# Side-chain substitutions in a minibinder for a PAS domain S-box protein

The target is a PAS domain S-box protein from a Bacteroidota bacterium.

Target sequence: MDLEILKIKLAESQKKQKELESQVEELSDFIENASLPLHWVNGSGIIIWANKVELDFLGYSKEEYVGKHISNFHADKNIIEDIMTRLIKKETLKNYPAKLKCKNGKIKPVLINSNVFWKEDKFIHTRCFTRDISELQKLEERKVEQILALENKNRALKLENASLKQDLNFIKNN

Starting binder sequence: MKAEYDEEELENLKSDFEFFKEMAEENIEEYQEVLENADSDDEDVEEAERWLSKLEEFRDNSQQYEQSFAERLQ

Computed backbone of the complex, before any changes:
Amino acid sequence: MDLEILKIKLAESQKKQKELESQVEELSDFIENASLPLHWVNGSGIIIWANKVELDFLGYSKEEYVGKHISNFHADKNIIEDIMTRLIKKETLKNYPAKLKCKNGKIKPVLINSNVFWKEDKFIHTRCFTRDISELQKLEERKVEQILALENKNRALKLENASLKQDLNFIKNN
Amino acid sequence: MKAEYDEEELENLKSDFEFFKEMAEENIEEYQEVLENADSDDEDVEEAERWLSKLEEFRDNSQQYEQSFAERLQ
């Protein structure tokens, strides 16, 4: 191979390597600083990464969360066991209800969206988007309270109407 | 092996990124449905709108990143 051709091939390879490194860095930074809470778990159930929003949402430092078993942060061990079983069976979880333990002791209701990244039938990691539904649940509870209040008001009005009809009939017949 | 690591890392991150983008888009639809059926005076509507805004931000930024990425690969 001519020396000039070899120099050109080396330069092209170095440019490609820099571009790949740049894209990895940019996408990693995008996910780390994303507006959504994201994390990964390995095949042994160990949290191997979590972004800033995930950590802030639960109140843990990276050192308190990453490297720990995911079950430590679930309020119900049966639920996390079912989650792991489904993920190992290659299921995609879409809005799977769960409850997570925060550092401050609060338990937050969440919906979990997750599946496993498999490569040549090897478990690489889970990818999980966790959505806090605390405020959505409050909105739903207020709607239920409004419905019950309206039903009680409607019942009271029906009783009043029945009483007035009875009074009207009495007047008409007397 | 070094070049294989960078391409493998990028492929893994792209796969995770596509999954997160898909989940965000589905959750946007869910919040839009909730908001269509909610009373506008409820304080919790503001929280649902904030979550919808977070999801839309992720979706929009994902699209901008994909456009930038495609232009660079040629």

Every complex here is modeled, and every binding outcome is a prediction rather than a measurement.

## Leu13Ile

Q: Is the Leu13Ile variant predicted to bind worse than the starting design, our initial reference?

A: Yes, worse. In the binder's first helix, Leu13 rests against the target's Val24, Leu27 and Trp40, whereas isoleucine reaches only Leu27. Branching closer to the backbone probably fits this hydrophobic patch less well, and Leu13 stays.

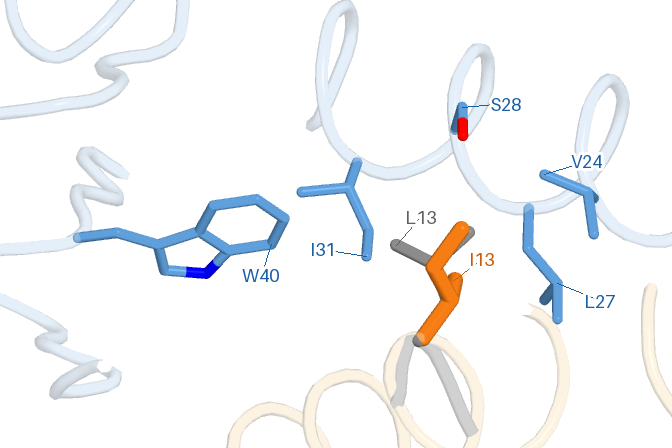
Leu13Ile, with the old side chain gray, the new one orange, and target residues Val24, Leu27, Ser28, Ile31 and Trp40 blue. Here and below, any dashes link polar atoms that lie close in one sampled model; the discussion ignores those that don't recur across predictions.

## Asp16Leu + Asp44Gln

Q: How does Asp16Leu + Asp44Gln affect the modeled bound state?

A: It is destabilized, so neither substitution is kept. Binder Asp16 hydrogen-bonds to the target's Trp40 and His125 and forms a salt bridge with Arg127, bonds that leucine cannot make. In the second helix, Gln44 gives up a salt bridge to target Arg142 and only grazes the surface. Either loss could be responsible.

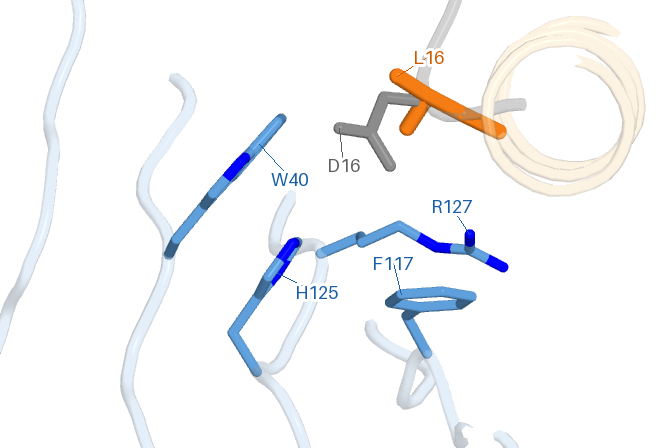
Asp16Leu beside target Trp40, Phe117, His125 and Arg127.

## Phe17Met + Asn61Gln

Q: Is Phe17Met + Asn61Gln predicted to disrupt association with the target?

A: Yes, severely, and the reference stands. Met17 retains phenylalanine's contact with target Phe30 but loses Leu27. In the second helix, Gln61 also stays against Phe30 and adds a hydrogen bond to the backbone of target Asn33. The binder shifts position too, and neither substitution can be blamed individually.

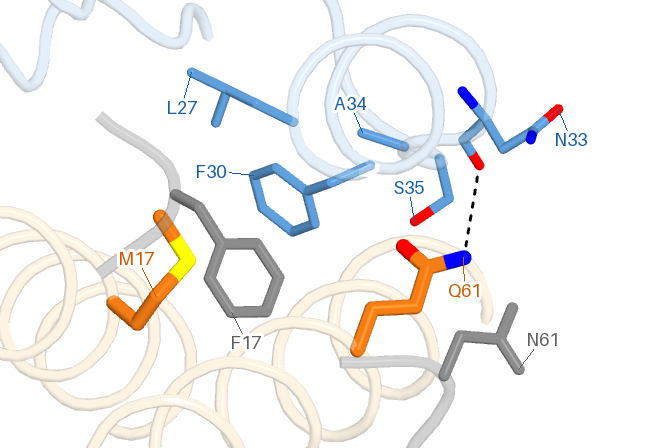
Phe17Met + Asn61Gln with target Leu27, Phe30, Asn33, Ala34 and Ser35.

## Leu10Ile

Q: What should we expect from Leu10Ile?

A: Probably weaker binding, so Leu10 remains. This first-helix leucine touches the target's Gln23 and Val24, and isoleucine adds Leu20 and Leu27. Binder Asp16 loses its packing against target His125, but the contacts do not clearly explain the decline.

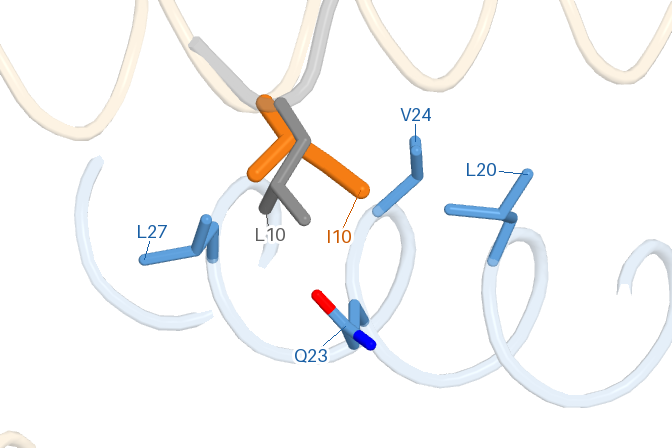
Leu10Ile among target Leu20, Gln23, Val24 and Leu27.

## Glu30Asp

Q: Is Glu30Asp predicted to be affinity-enhancing, affinity-reducing or neutral?

A: Roughly neutral, and the reference keeps Glu30. From the first helix, either acid hydrogen-bonds to target Asn95 and forms a salt bridge with Arg131. The shorter side chain apparently still brings its carboxylate within reach.

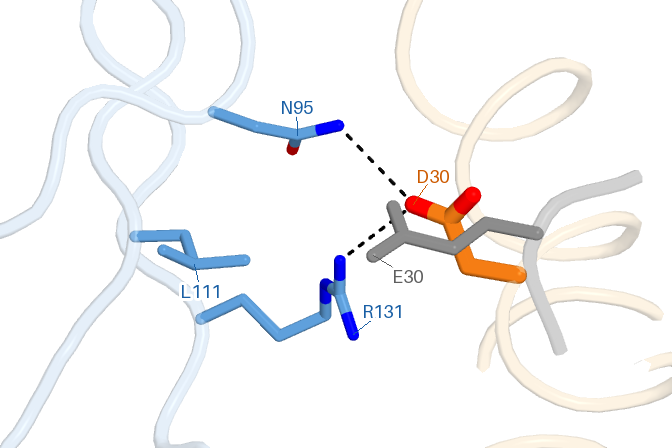
Glu30Asp near target Asn95, Leu111 and Arg131.

## Asp6Tyr

Q: Is predicted binding worse for Asp6Tyr than for the reference?

A: No, it is better, and this design becomes the reference. Early in the first helix, Asp6 hydrogen-bonds to target Gln17 and touches Leu20, but sits near the similarly charged Glu21. Tyrosine lies along Gln17, Leu20, Glu21 and Val24. Relieving repulsion and covering more of this target helix probably outweigh the salt bridges lost elsewhere, to target Lys119 and Glu19.

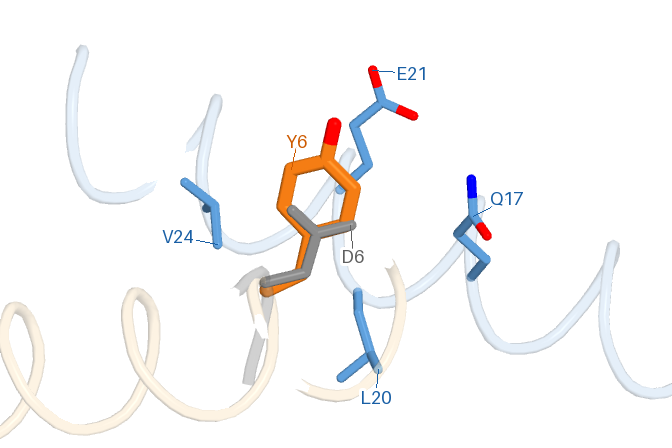
Asp6Tyr alongside target Gln17, Leu20, Glu21 and Val24.

## Tyr65Phe

Q: What does Tyr65Phe do to the modeled bound state?

A: It leaves stability essentially unaltered, so Tyr65 stays. This second-helix tyrosine contacts target Leu27, and without its hydroxyl the ring also meets Glu26 and Phe30. The hydroxyl seems dispensable, though the wider contact brings no clear gain.

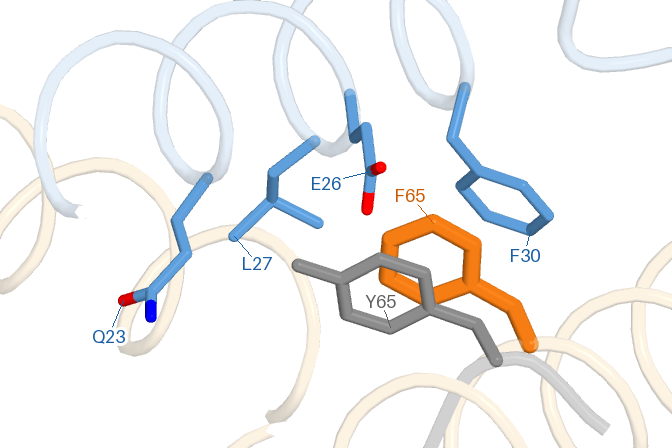
Tyr65Phe with target Gln23, Glu26, Leu27 and Phe30.

## Glu47Asp

Q: Does Glu47Asp disrupt the predicted association?

A: No, association is about the same, and Glu47 is retained. Both acids lean from the second helix onto target Glu135. Aspartate puts its negative charge close to that residue's own, apparently at little cost.

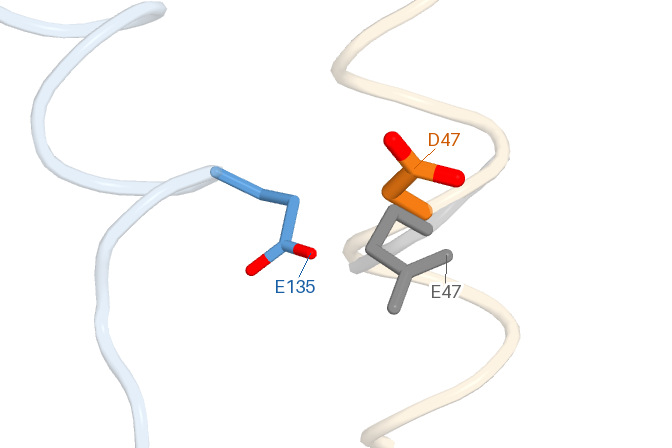
Glu47Asp next to target Glu135.

## Asp16Tyr

Q: What would we expect if the binder carried Asp16Tyr?

A: Much weaker binding, most likely, so Asp16 stays. The ring contacts the target's Ile31, Leu38, Trp40 and Arg127, and its hydroxyl bonds to the Cys128 backbone. However, the Arg127 salt bridge and the hydrogen bonds to Trp40 and His125 disappear, as they do with leucine. This site seems to need a small acid more than extra packing.

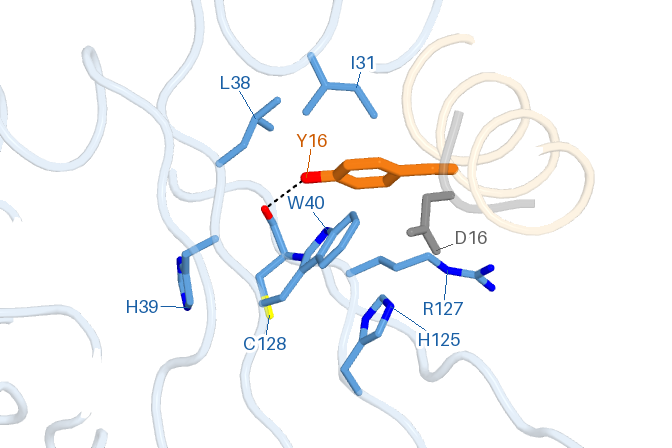
Asp16Tyr amid target Ile31, Leu38, Trp40, His125, Arg127 and Cys128.

## Phe58Trp + Asn61Leu

Q: Does Phe58Trp + Asn61Leu enhance, reduce or preserve predicted affinity?

A: It reduces it, and both substitutions are dropped. These second-helix positions keep their target partners: Phe30, Ala34 and Leu36 for residue 58, and Phe30 for residue 61. Elsewhere, binder Asn12 replaces Asp16 in hydrogen-bonding to target His125. The contacts offer no clear cause, and the two effects cannot be separated.

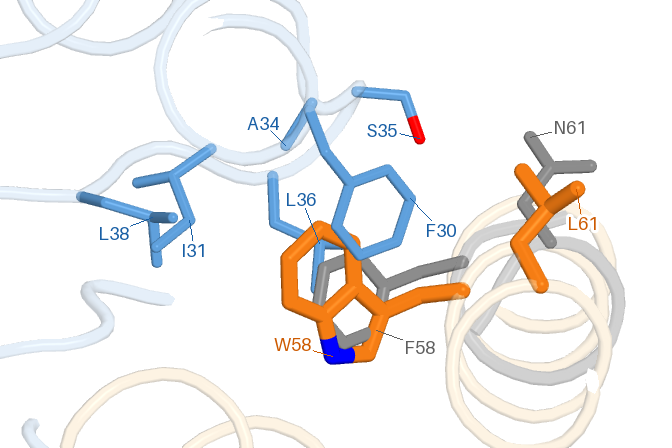
Phe58Trp + Asn61Leu with target residues including Phe30, Ala34, Ser35 and Leu36.

## Ala3Gln

Q: Is Ala3Gln expected to bind worse than the reference?

A: No, they are comparable, and Ala3 remains. Near the binder's N-terminus, alanine just brushes target Gln17 and Leu20. Glutamine settles against Lys16 and Leu20, but binder Glu7 loses its salt bridge to that lysine, so gain and loss may cancel.

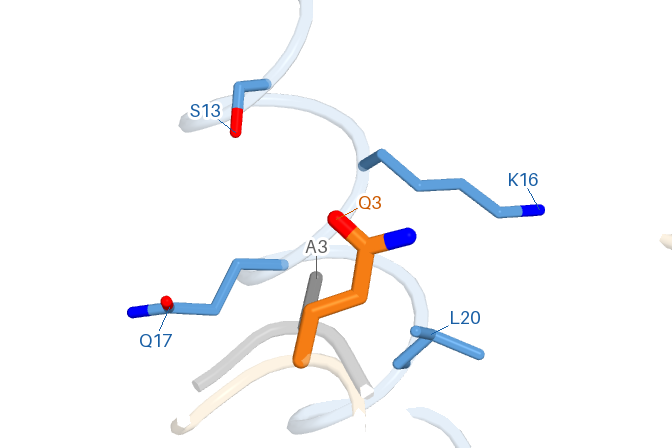
Ala3Gln near target Ser13, Lys16, Gln17 and Leu20.

## Leu13Glu + Glu30Arg

Q: How does the modeled bound state respond to Leu13Glu + Glu30Arg?

A: It is strongly destabilized, and the reference holds. Glu13 gains a hydrogen bond to target Ser28, but loses Val24 and Trp40 and brings charge into a hydrophobic patch. Arg30 loses the hydrogen bond to target Asn95 and faces Arg131 with a like charge instead of a salt bridge. Both changes look costly, though their shares are unknown.

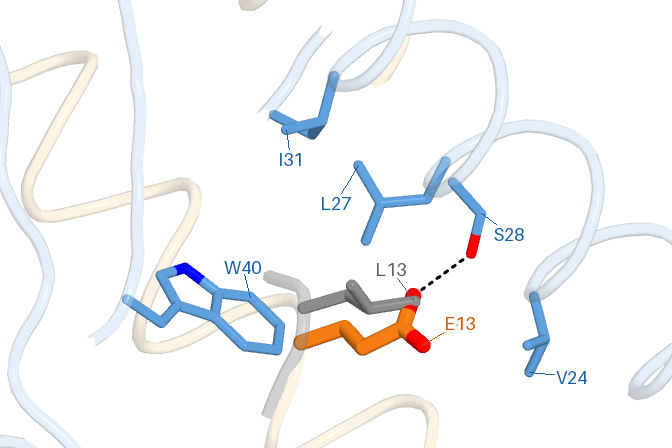
Leu13Glu among target Val24, Leu27, Ser28, Ile31 and Trp40.

## Leu10Ile with Tyr6 in place

Q: Does Leu10Ile disrupt predicted association now that the binder carries Tyr6?

A: Yes, it does again, and Leu10 stays. Isoleucine once more adds target Leu20 and Leu27 to Gln23 and Val24, while binder Asp16 loses its hydrogen bond to target His125. The repeat suggests that leucine's shape, or its greater helix propensity, matters more than touching additional residues.

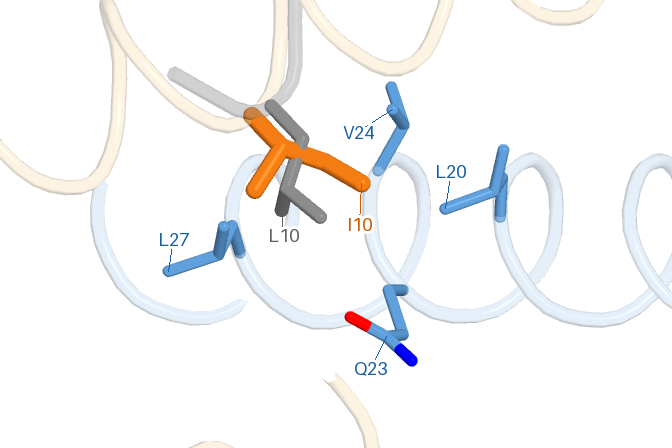
Leu10Ile beside target Leu20, Gln23, Val24 and Leu27.

## Tyr65Ile

Q: What should we expect from Tyr65Ile?

A: Probably stronger binding, making this design the new reference. Residue 65 trades target Leu27 for Phe30, while farther away binder Glu43 gains a salt bridge to target Arg142 and binder Tyr31 a hydrogen bond to target Arg131. Phenylalanine also reaches Phe30 without benefit, so that contact alone is an unlikely explanation. A smaller side chain may let the helices settle more favorably.

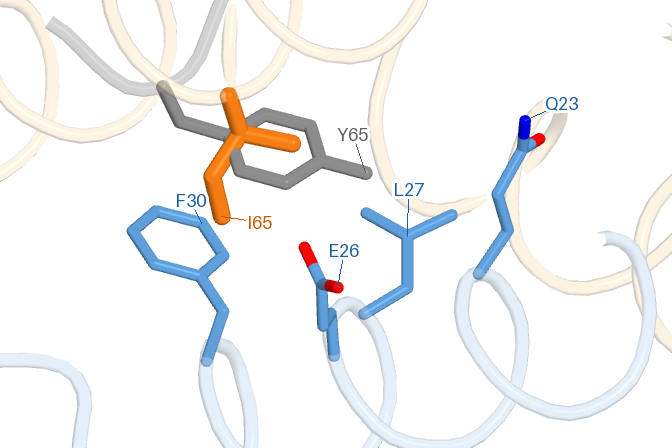
Tyr65Ile with target Gln23, Glu26, Leu27 and Phe30.

## Phe17Asp + Glu30Asp

Q: Is Phe17Asp + Glu30Asp computed to be affinity-enhancing, affinity-reducing or neutral?

A: Affinity-enhancing, and both substitutions are kept. Asp17 loses target Phe30 but, unlike methionine earlier, holds on to Leu27. Asp30 preserves the bonds to target Asn95 and Arg131, while nearby binder Asn27 gains packing against target Phe129 and Arg131.

Glu30Asp alone is neutral in the starting design, which hints at a role for Asp17, but the background has since changed. The contacts do not explain why an acid would suit such hydrophobic surroundings.

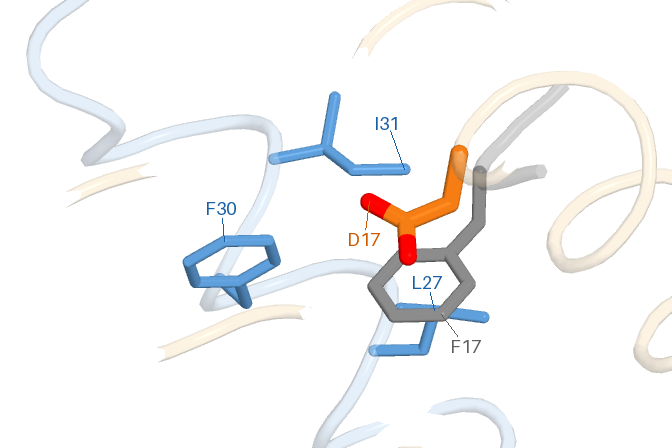
Phe17Asp beside target Leu27, Phe30 and Ile31.

## The resulting design

The best design overall carries Asp6Tyr + Phe17Asp + Glu30Asp + Tyr65Ile. It is predicted to bind far better than the starting design, with a confidently modeled interface.

Final binder sequence: MKAEYYEEELENLKSDDEFFKEMAEENIEDYQEVLENADSDDEDVEEAERWLSKLEEFRDNSQQIEQSFAERLQ

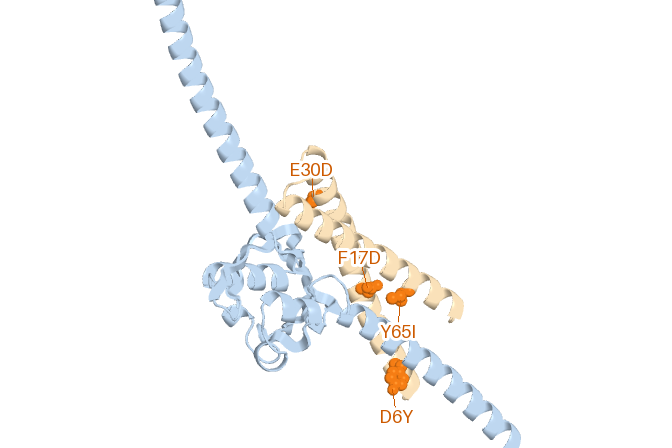
The whole final complex, with the target pale blue, the binder pale orange and the side chains that differ from the start as orange spheres.

## What this target wants from a binder

The predictions favor acids facing the arginines on the target's strands: aspartate at binder position 16 for Arg127, and either aspartate or glutamate at 30 for Arg131. Along the target helix running from Gln17 to Phe30, they favor tyrosine at binder position 6, leucines at 10 and 13, and isoleucine over an aromatic ring at 65. Position 17 need not be aromatic, since aspartate is favored there alongside Asp30.

Binder Phe19, Phe20, Trp51 and Leu55 supply hydrophobic contact with the target's strands and an adjoining loop, though no substitution tests them. Positions 3 and 47 appear indifferent to the changes tried.

The predictions argue against isoleucine at 10 or 13 and tyrosine at 16. They also disfavor, as pairs, Asp16Leu + Asp44Gln, Leu13Glu + Glu30Arg, Phe17Met + Asn61Gln and Phe58Trp + Asn61Leu. Overall, they tend to reward matching shape and charge more than simply touching more of the target.